# Side-chain replacements in an antibody Fv modelled against a Biomphalaria glabrata protein

The target is a G-protein coupled receptors family 2 profile 1 domain-containing protein from Biomphalaria glabrata.

Target sequence: ELIQILVAAAMTQVERIVHSMTVEQREKREQAILACTKAVYDIDPNEIFCNMTIDISCWPPTRANSTVAIQCFEHDGTNPKHKARRHCSENGIWSRIDFTDCFIEDPVVDPVM

Starting Fv, numbered sequentially along each chain: VH: DVKLVESGGGLVKLGGSLKLSCAASGFTFSNSVMSWVRQTPEKRLELVAVIMPDGNNKYYPDTVKGRFTISRDNAQNTLYLQMSSLKSEDTALYYCARIIYRMAGAMDYWGQGTTLTVSS VL: DVVMTQTPLSLPVSLGDQASISCRSSQSVDLLDQVTYLHWYLQKPGQSPKLLIYKASNRASGVPDRFSGSGSGTDFTLKISRVEAEDLGVYFCSQSLFRPPTFGGGTKLEIK

The two are predicted to dock like this:
Amino acid sequence: ELIQILVAAAMTQVERIVHSMTVEQREKREQAILACTKAVYDIDPNEIFCNMTIDISCWPPTRANSTVAIQCFEHDGTNPKHKARRHCSENGIWSRIDFTDCFIEDPVVDPVM
Amino acid sequence: DVKLVESGGGLVKLGGSLKLSCAASGFTFSNSVMSWVRQTPEKRLELVAVIMPDGNNKYYPDTVKGRFTISRDNAQNTLYLQMSSLKSEDTALYYCARIIYRMAGAMDYWGQGTTLTVSS
Amino acid sequence: DVVMTQTPLSLPVSLGDQASISCRSSQSVDLLDQVTYLHWYLQKPGQSPKLLIYKASNRASGVPDRFSGSGSGTDFTLKISRVEAEDLGVYFCSQSLFRPPTFGGGTKLEIK
């Protein structure tokens, strides 16, 4: 699974975001990717599924007609206490990422009437 | 009403130190991402520091990294900026600002600011 | 750092005119082409900045509907359909996707 290195390519958006992470955040991301990669061994190759993909986060291989949720990445504009979601269609095609919950504040008791 | 009130600014000599405070009220401070933003005499806005709600994840641009420390006291609803090794280019009006997840990291409330002047 | 470039630097208008302010970022501020991290602030004379538009096109609370934002990727526009005296000041665009968040140099809206 060696990714081909692009010699003169500009840094991608994902690479720029990851580069700005702290050492601790990068280590957590690496552990999450490792765990996500190991989920490949749980897939029945005779079933329709969406392949694992990696962007800022890792989306594990996911059965058709199901939704997976993963932690929102930790960022000034996204809340890591909530989850992003992605649906795998009956034909094994990933949906767009649903970031809706990443833009929710933590549960709050209304502090003002 | 959300209120952010900065204090602690003043005149400091080159190489000196100063600690700014920001008192917050009207919202759940412990759930909010907070930041310091400065406005230079040329009126340019520059992010100075960001701190996550639990106080453990902090970010500094290279211009201040190693010299400034952002911190928070969630029990006292107070944000701090400890500045050291001050340079003339640190002269600015310093704002604290609340960052909002719902608005994709926009800064929806800013204080009135406190002025730091660094003299030679 | 992501550079935010605003044009014009100064925009003289008559009251009631339409005004248009441009902001260009040095790289796309649309996260995975799905969410736009572009915001507009107004700093009125003698005041701190105030959020005007978030996520390119959403008006902040209390902002009149004569303000509208548009654009995606690297090119963004703020429009004021009928300028009023209370709209005078300096407008800043800002991106919050990449660290550090960065601001444009500002556009001063003033009466000619």
């Amino acid at each position: 699974e060696l990714i081909q290195i692009l010699v003169a390519a500009a840094m991608t958006q994902v690479e720029r975001i990851v580069h700005s992470m702290t050492v601790e955040q990068r280590e957590k991301r690496e552990q999450a990717i490792l765990a996500c990669t190991k989920a490949v061994y749980d897939i029945d190759p005779n079933e329709i599924f969406c392949n694992m993909t990696i962007d800022i986060s890792c989306w594990p291989p996911t059965r058709a007609n199901s939704t997976v949720a993963i932690q929102c990445f930790e960022h000034d504009g996204t809340n890591p206490k909530h989850k992003a979601r992605r649906h795998c269609s009956e034909n094994g095609i990933w949906s767009r990422i649903d970031f809706t919950d990443c833009f929710i504040e933590d549960p709050v008791v209304d502090p003002v009437m | 009403d959300v209120k952010l009130v900065e204090s602690g600014g003043g005149l400091v000599k080159l190489g000196g130190s100063l600690k700014l405070s920001c008192a917050a009220s009207g919202f759940t401070f412990s759930n909010s991402v907070m930041s310091w933003v400065r406005q230079t005499p040329e009126k340019r806005l520059e992010l100075v520091a960001v701190i996550m709600p639990d106080g453990n994840n902090k970010y500094y641009p290279d211009t201040v990294k190693g010299r400034f420390t952002i911190s928070r006291d969630n029990a006292q609803n107070t944000l701090y900026l400890q500045m050291s090794s001050l340079k003339s280019e640190d002269t600015a009006l310093y704002y604290c600002a609340r960052i909002i997840y719902r608005m994709a990291g926009a800064m929806d409330y800013w204080g009135q600011g406190t002025t730091l002047t660094v003299s030679s | 750092d992501v550079v935010m470039t605003q044009t014009p630097l100064s925009l003289p208008v008559s009251l009631g005119d339409q005004a248009s302010i441009s902001c260009r970022s040095s790289q796309s501020v649309d996260l995975l082409d799905q969410v736009t991290y572009l915001h507009w602030y107004l700093q009125k004379p003698g005041q701190s900045p105030k959020l005007l538009i978030y996520k390119a096109s959403n008006r902040a609370s209390g902002v009149p509907d004569r303000f509208s934002g548009s654009g995606s990727g690297t090119d963004f526009t703020l429009k004021i359909s009928r300028v009023e005296a209370e709209d005078l000041g300096v407008y800043f665009c800002s991106q919050s996707l990449f660290r550090p968040p960065t601001f444009g140099g500002g556009t001063k809206l003033e009466i000619k």

All structures and binding outcomes here are computed predictions, and none comes from an assay.

Candidate 1. The template, meaning the best design so far, is initially the starting Fv. Heavy-chain tyrosine 101, which lies in CDR-H3 against target Asp76 through Asn79, Phe103 and Glu105, changes to arginine. The model suggests that this leaves affinity far lower than before. Arginine keeps the backbone hydrogen bond to Glu105 but rests only on Gly77, so a flexible chain seems a poor substitute for the broad ring.

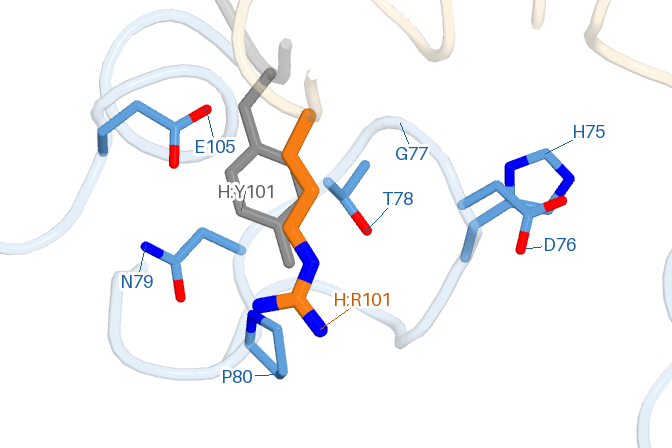
Heavy-chain tyrosine 101 to arginine near target His75 through Pro80 and Glu105, with the old side chain gray, the new one orange and target residues blue. Dashes in these pictures mark polar contacts in a single prediction; only those that persist from model to model count as bonds in the text.

Candidate 2. Heavy-chain tyrosine 101 to arginine is combined with heavy-chain asparagine 57 to aspartate and light-chain leucine 31 to phenylalanine. Asn57 hydrogen-bonds to target Glu74, and Leu31 meets target Phe73 and Phe99. Our model suggests that the combination hinders recognition. Arg101 lies along the target's His75 to Pro80 loop, away from Glu105, while Asp57 meets target Gln25 and Phe31 meets target Ile17, Ile56 and Phe99. The replacements' separate effects are unresolved.

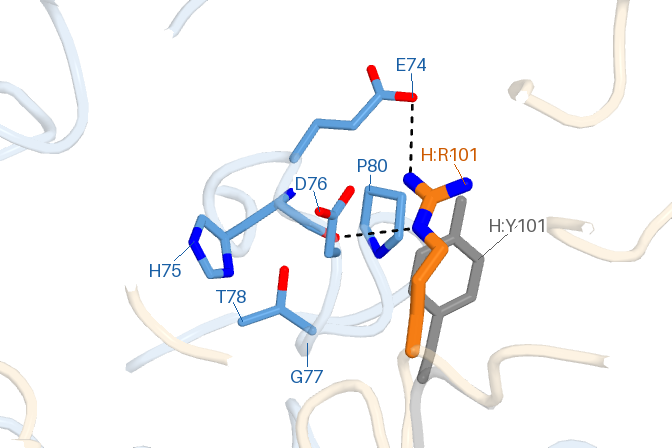
Heavy-chain tyrosine 101 to arginine near target Glu74 through Thr78 and Pro80, with the old binder overlaid on the new pose.

Candidate 3. Heavy-chain isoleucine 100, which grazes target Glu105 from CDR-H3, changes to tyrosine. Versus the template, this variant is probably a much weaker binder. No reliable bound arrangement emerges; the larger ring may disturb the loop.

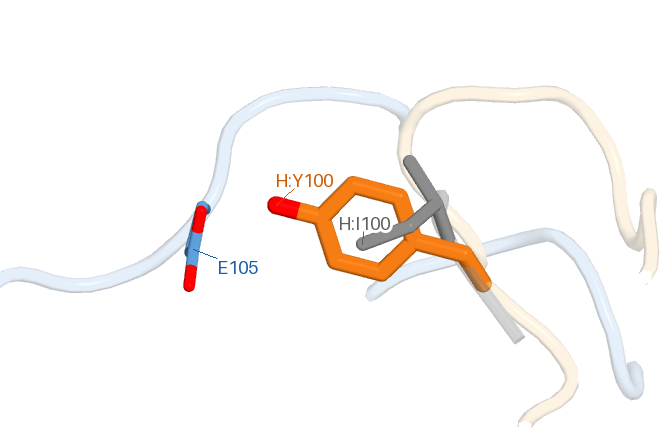
Heavy-chain isoleucine 100 to tyrosine beside target Glu105.

Candidate 4. Heavy-chain alanine 104, lightly touching target Gly77 and Phe103, changes to glycine. Next to the template, the variant is predicted to bind far worse. Its placement on the target is uncertain, perhaps because glycine loosens CDR-H3.

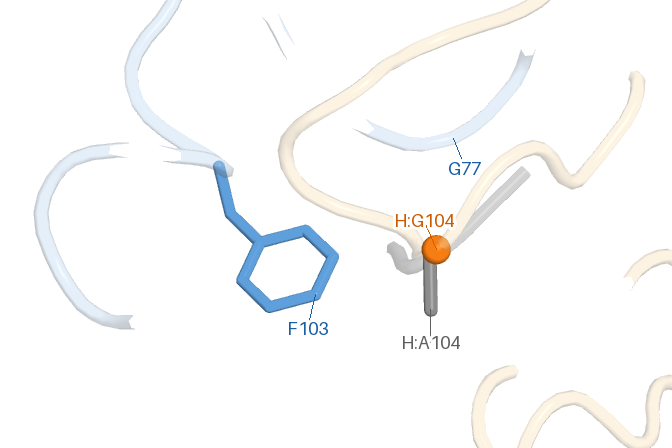
Heavy-chain alanine 104 to glycine near target Gly77 and Phe103.

Candidate 5. Heavy-chain isoleucine 100, at the edge of target Glu105, changes to lysine. The model suggests that affinity falls sharply. Lysine forms a salt bridge with Glu105, but heavy-chain Tyr101 loses its packing against that residue and Arg102 its backbone hydrogen bond to it. Like tyrosine, lysine may lack the compact, branched shape that supports the loop.

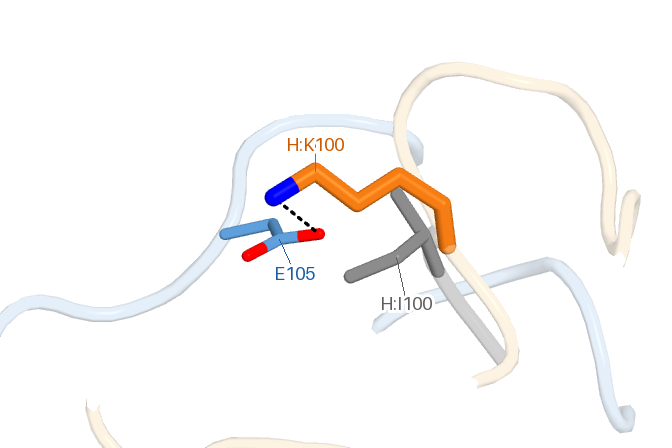
Heavy-chain isoleucine 100 to lysine beside target Glu105.

Candidate 6. Light-chain leucine 32 changes to arginine. This CDR-L1 leucine sits against target Asp55 and Phe99, and its backbone hydrogen-bonds to target Gln13. Our model suggests that the replacement severely hinders recognition. The complex cannot be placed with confidence, and a long, charged side chain may fit this partly nonpolar site poorly despite the nearby aspartate.

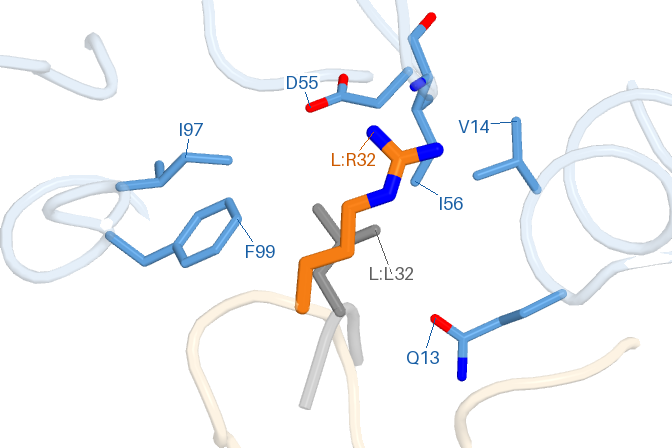
Light-chain leucine 32 to arginine, overlaid on the earlier pose, near target Gln13, Asp55, Ile56 and Phe99.

Candidate 7. Heavy-chain methionine 52, which skims target Glu74, His75 and Asp76 from CDR-H2, changes to lysine. The variant is probably a much weaker binder than the template. Lysine gains no salt bridge, and heavy-chain Arg102 loses its backbone hydrogen bond to target Glu105. An unpaired charge may be costly here.

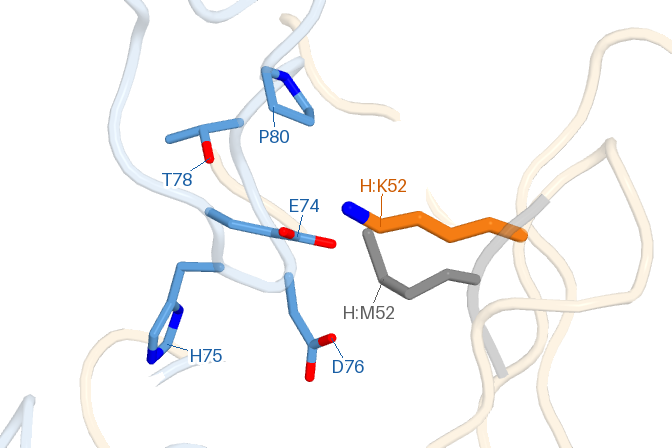
Heavy-chain methionine 52 to lysine near target Glu74, His75, Asp76, Thr78 and Pro80.

Candidate 8. Light-chain tyrosine 37, resting against target Phe103 from CDR-L1, changes to leucine. Next to the template, the variant is predicted to bind better, and it becomes the new template. Leucine makes no persistent target contact. Heavy-chain Met52 takes over from Tyr101 against target Asp76, and heavy-chain Arg102 settles against target Glu105. The smaller residue may give the heavy-chain loops room to adjust.

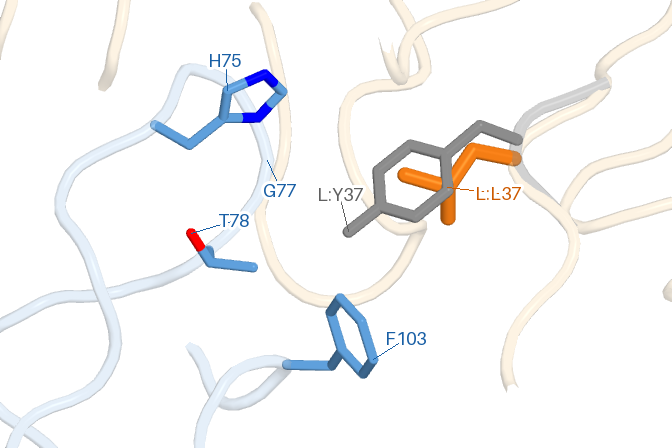
Light-chain tyrosine 37 to leucine near target His75, Gly77, Thr78 and Phe103.

Candidate 9. Heavy-chain threonine 28, which brushes target Val108 and Val109 from CDR-H1, changes to glycine. The model suggests that affinity stays about where it was, and the template is retained. Glycine has no stable contact, so this peripheral interaction seems dispensable.

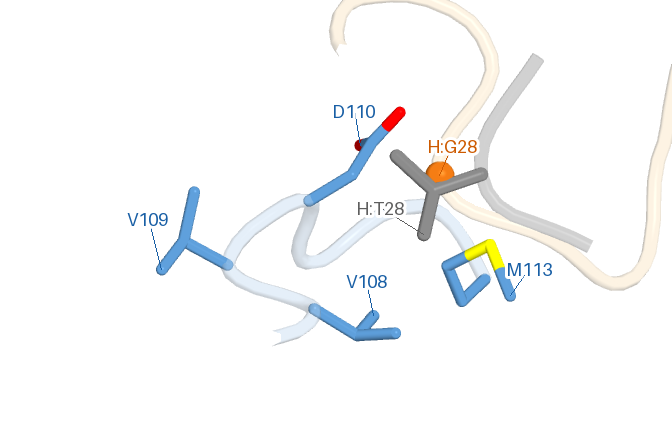
Heavy-chain threonine 28 to glycine near target Val108, Val109, Asp110 and Met113.

Candidate 10. Light-chain leucine 32, here against target Asp55 with its backbone bonded to target Gln13, changes to valine. Our model suggests that this greatly hinders recognition. Valine trades both contacts for target Phe99. Light-chain Gln34 and Val35 lose their packing against target Ile97 and Phe99, respectively, although light-chain Asp33 gains a salt bridge to target Arg96. Together with the arginine result, this implies a need for leucine's particular shape.

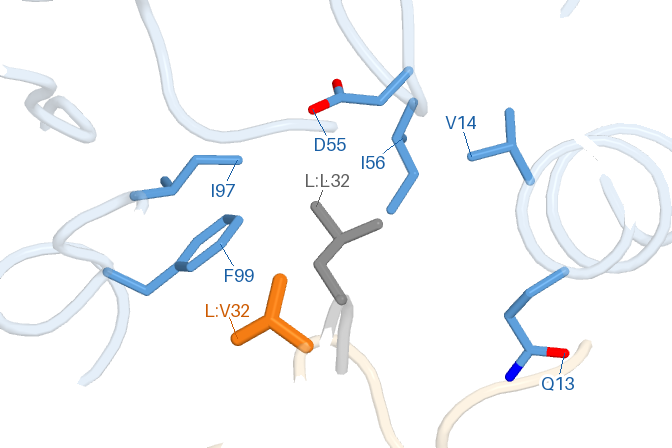
Light-chain leucine 32 to valine near target Gln13, Asp55, Ile56, Ile97 and Phe99.

Candidate 11. Light-chain serine 96, in marginal contact with target His75 from CDR-L3, changes to glycine. Versus the template, the variant is probably about as good a binder, and it is not adopted. A backbone hydrogen bond to His75 appears, while light-chain Leu97 and Phe98 slip off target Gln13. Gains and losses may cancel.

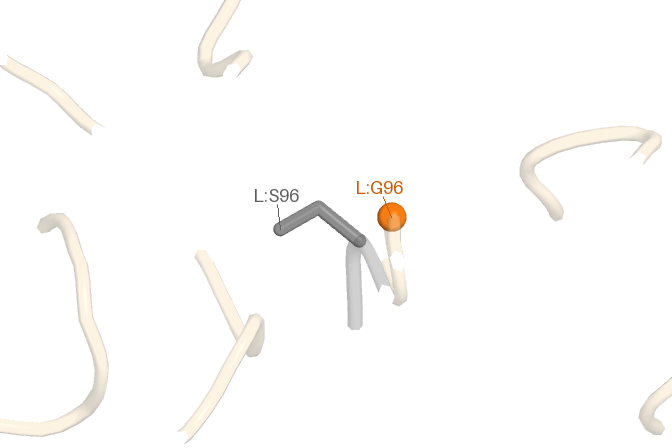
Light-chain serine 96 to glycine, with no target residue near enough to draw.

Candidate 12. Light-chain lysine 55, which just reaches target Phe103 from CDR-L2, changes to arginine. The variant is predicted to bind worse than the template. Arginine finds no lasting partner, and light-chain Leu32 and Val35 lose their hold on target Asp55 and Phe99, respectively. Its bulkier tip may displace CDR-L1.

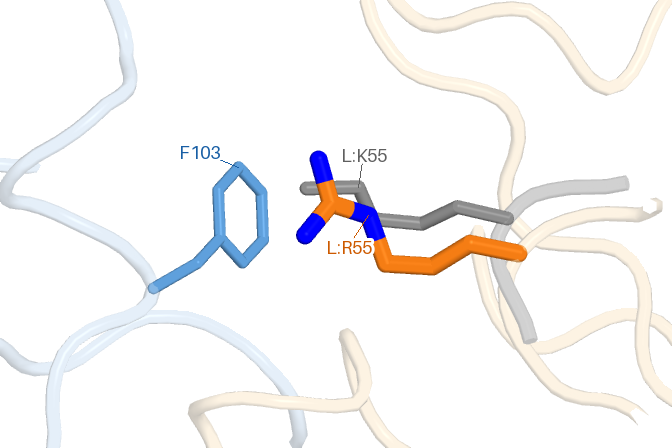
Light-chain lysine 55 to arginine near target Phe103.

Candidate 13. Light-chain phenylalanine 98, which covers target Gln13, Arg16 and Ile17 from CDR-L3, changes to alanine. The model suggests that this leaves affinity lower than before. Alanine no longer engages that helix, and light-chain Leu32 and Val35 again lose packing. A methyl group is probably too small to replace the ring's nonpolar surface.

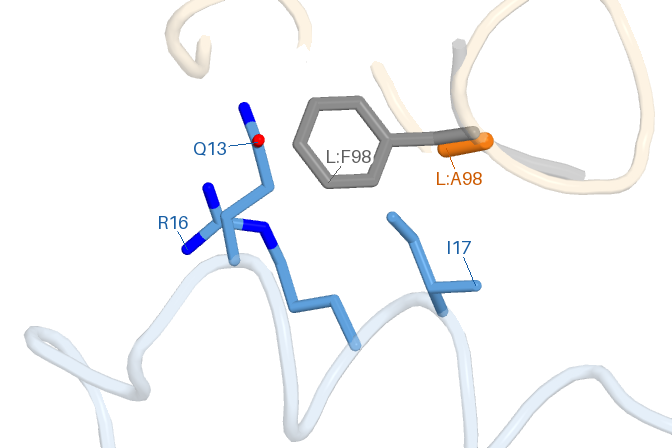
Light-chain phenylalanine 98 to alanine near target Gln13, Arg16 and Ile17.

Candidate 14. Heavy-chain asparagine 57, now only loosely touching target Thr22, Gln25 and Glu74, changes to alanine. Our model suggests that this has little effect on recognition, and the template stands. Alanine still grazes Gln25; the amide apparently contributes little in this template.

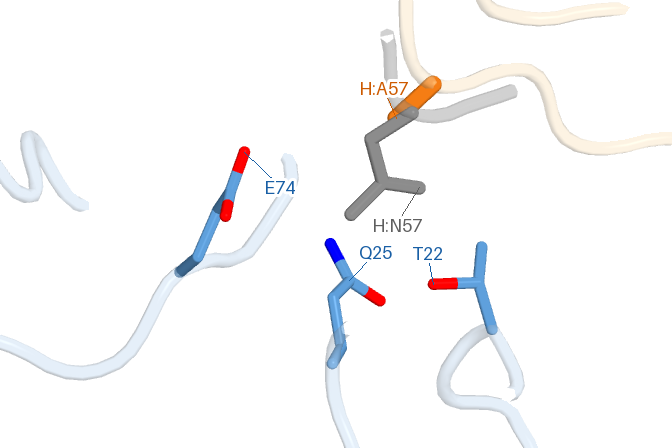
Heavy-chain asparagine 57 to alanine near target Thr22, Gln25 and Glu74.

Candidate 15. Heavy-chain tyrosine 59, in faint contact with target Ser20 from CDR-H2, changes to histidine. Versus the template, the variant is probably the stronger binder, and it is carried forward. Histidine lies against target Asp76 and hydrogen-bonds to it, while heavy-chain Asn57 gains a hydrogen bond to target Thr22. The smaller ring likely places a donor where the carboxylate can accept it.

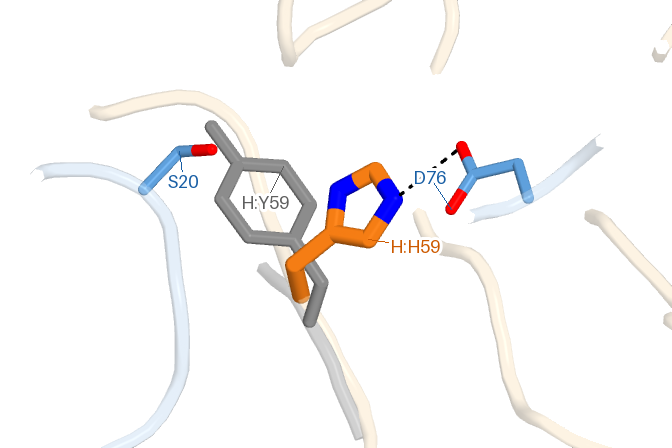
Heavy-chain tyrosine 59 to histidine near target Ser20 and Asp76.

Candidate 16. The light chain receives glutamine 27 to proline, aspartate 33 to glutamate and proline 101 to arginine. Gln27 rests against target Arg16, while Asp33 and Pro101 lightly touch target Arg96 and Asp76, respectively. Next to the template, the variant is predicted to bind better, and it takes over as template. All three positions keep similar contacts, and light-chain Arg99 gains a hydrogen bond to target Gln25. Glu33 and Arg101 each sit near an opposite charge, which may help, but no single replacement can be credited.

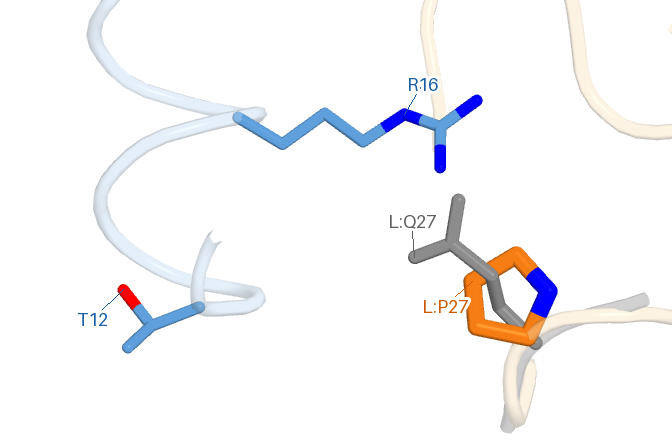
Light-chain glutamine 27 to proline near target Thr12 and Arg16.

Candidate 17. Heavy-chain threonine 28, now seated against target Val108, changes to valine. The model suggests that affinity is essentially unchanged, so the template is kept. The similarly shaped valine preserves the contact and, like glycine, points to a tolerant position.

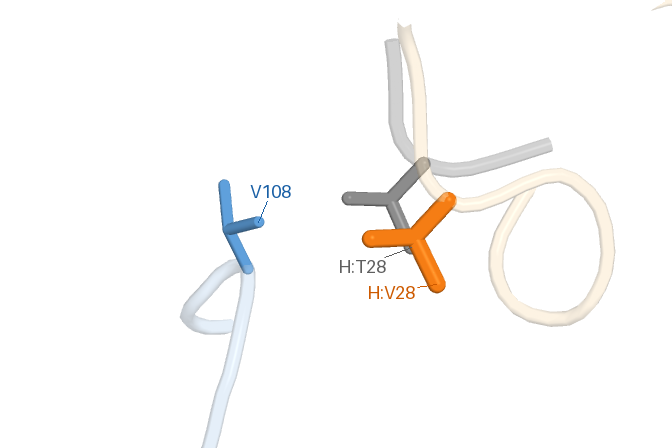
Heavy-chain threonine 28 to valine beside target Val108.

The best design is candidate 16, which carries heavy-chain His59 and light-chain Pro27, Glu33, Leu37 and Arg101. It is predicted to bind far better than the starting Fv, with a confidently modelled interface.

Final sequence: VH: DVKLVESGGGLVKLGGSLKLSCAASGFTFSNSVMSWVRQTPEKRLELVAVIMPDGNNKHYPDTVKGRFTISRDNAQNTLYLQMSSLKSEDTALYYCARIIYRMAGAMDYWGQGTTLTVSS VL: DVVMTQTPLSLPVSLGDQASISCRSSPSVDLLEQVTLLHWYLQKPGQSPKLLIYKASNRASGVPDRFSGSGSGTDFTLKISRVEAEDLGVYFCSQSLFRPRTFGGGTKLEIK

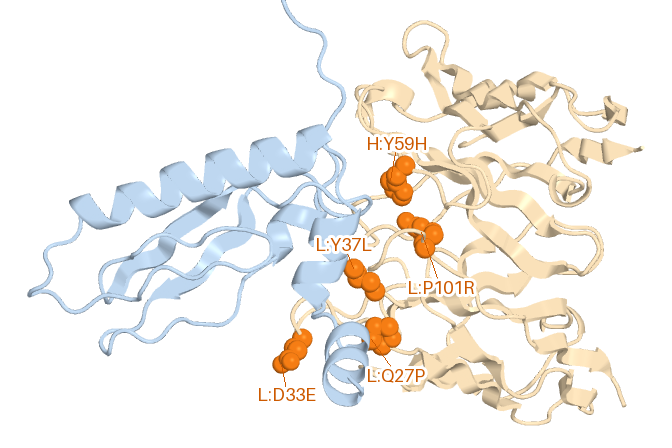
The final complex, with the target pale blue, the binder pale orange and side chains that differ from the start as orange spheres.

The predictions favor an aromatic residue at heavy-chain 101, spanning target Gly77 to Asn79, Phe103 and Glu105, with heavy-chain Ile100, Arg102 and Ala104 kept around it. Target Asp76 suits a hydrogen-bonding histidine at heavy-chain 59, an uncharged methionine at heavy-chain 52 and a salt bridge from light-chain Arg99. On the light chain, Leu97 and Phe98 cover the target helix around Gln13 and Ile17, while Leu31, Leu32 and Val35 supply nonpolar contact around target Ile56, Phe73 and Phe99. Leucine is preferred to tyrosine at light-chain 37, and heavy-chain 28 appears permissive.

The predictions disfavor adding positive charge at heavy-chain 52, 100 or 101 or light-chain 32, even with acidic target residues nearby. They also argue against enlarging heavy-chain Ile100 or light-chain Lys55, and against trimming heavy-chain Ala104 or light-chain Leu32 or Phe98.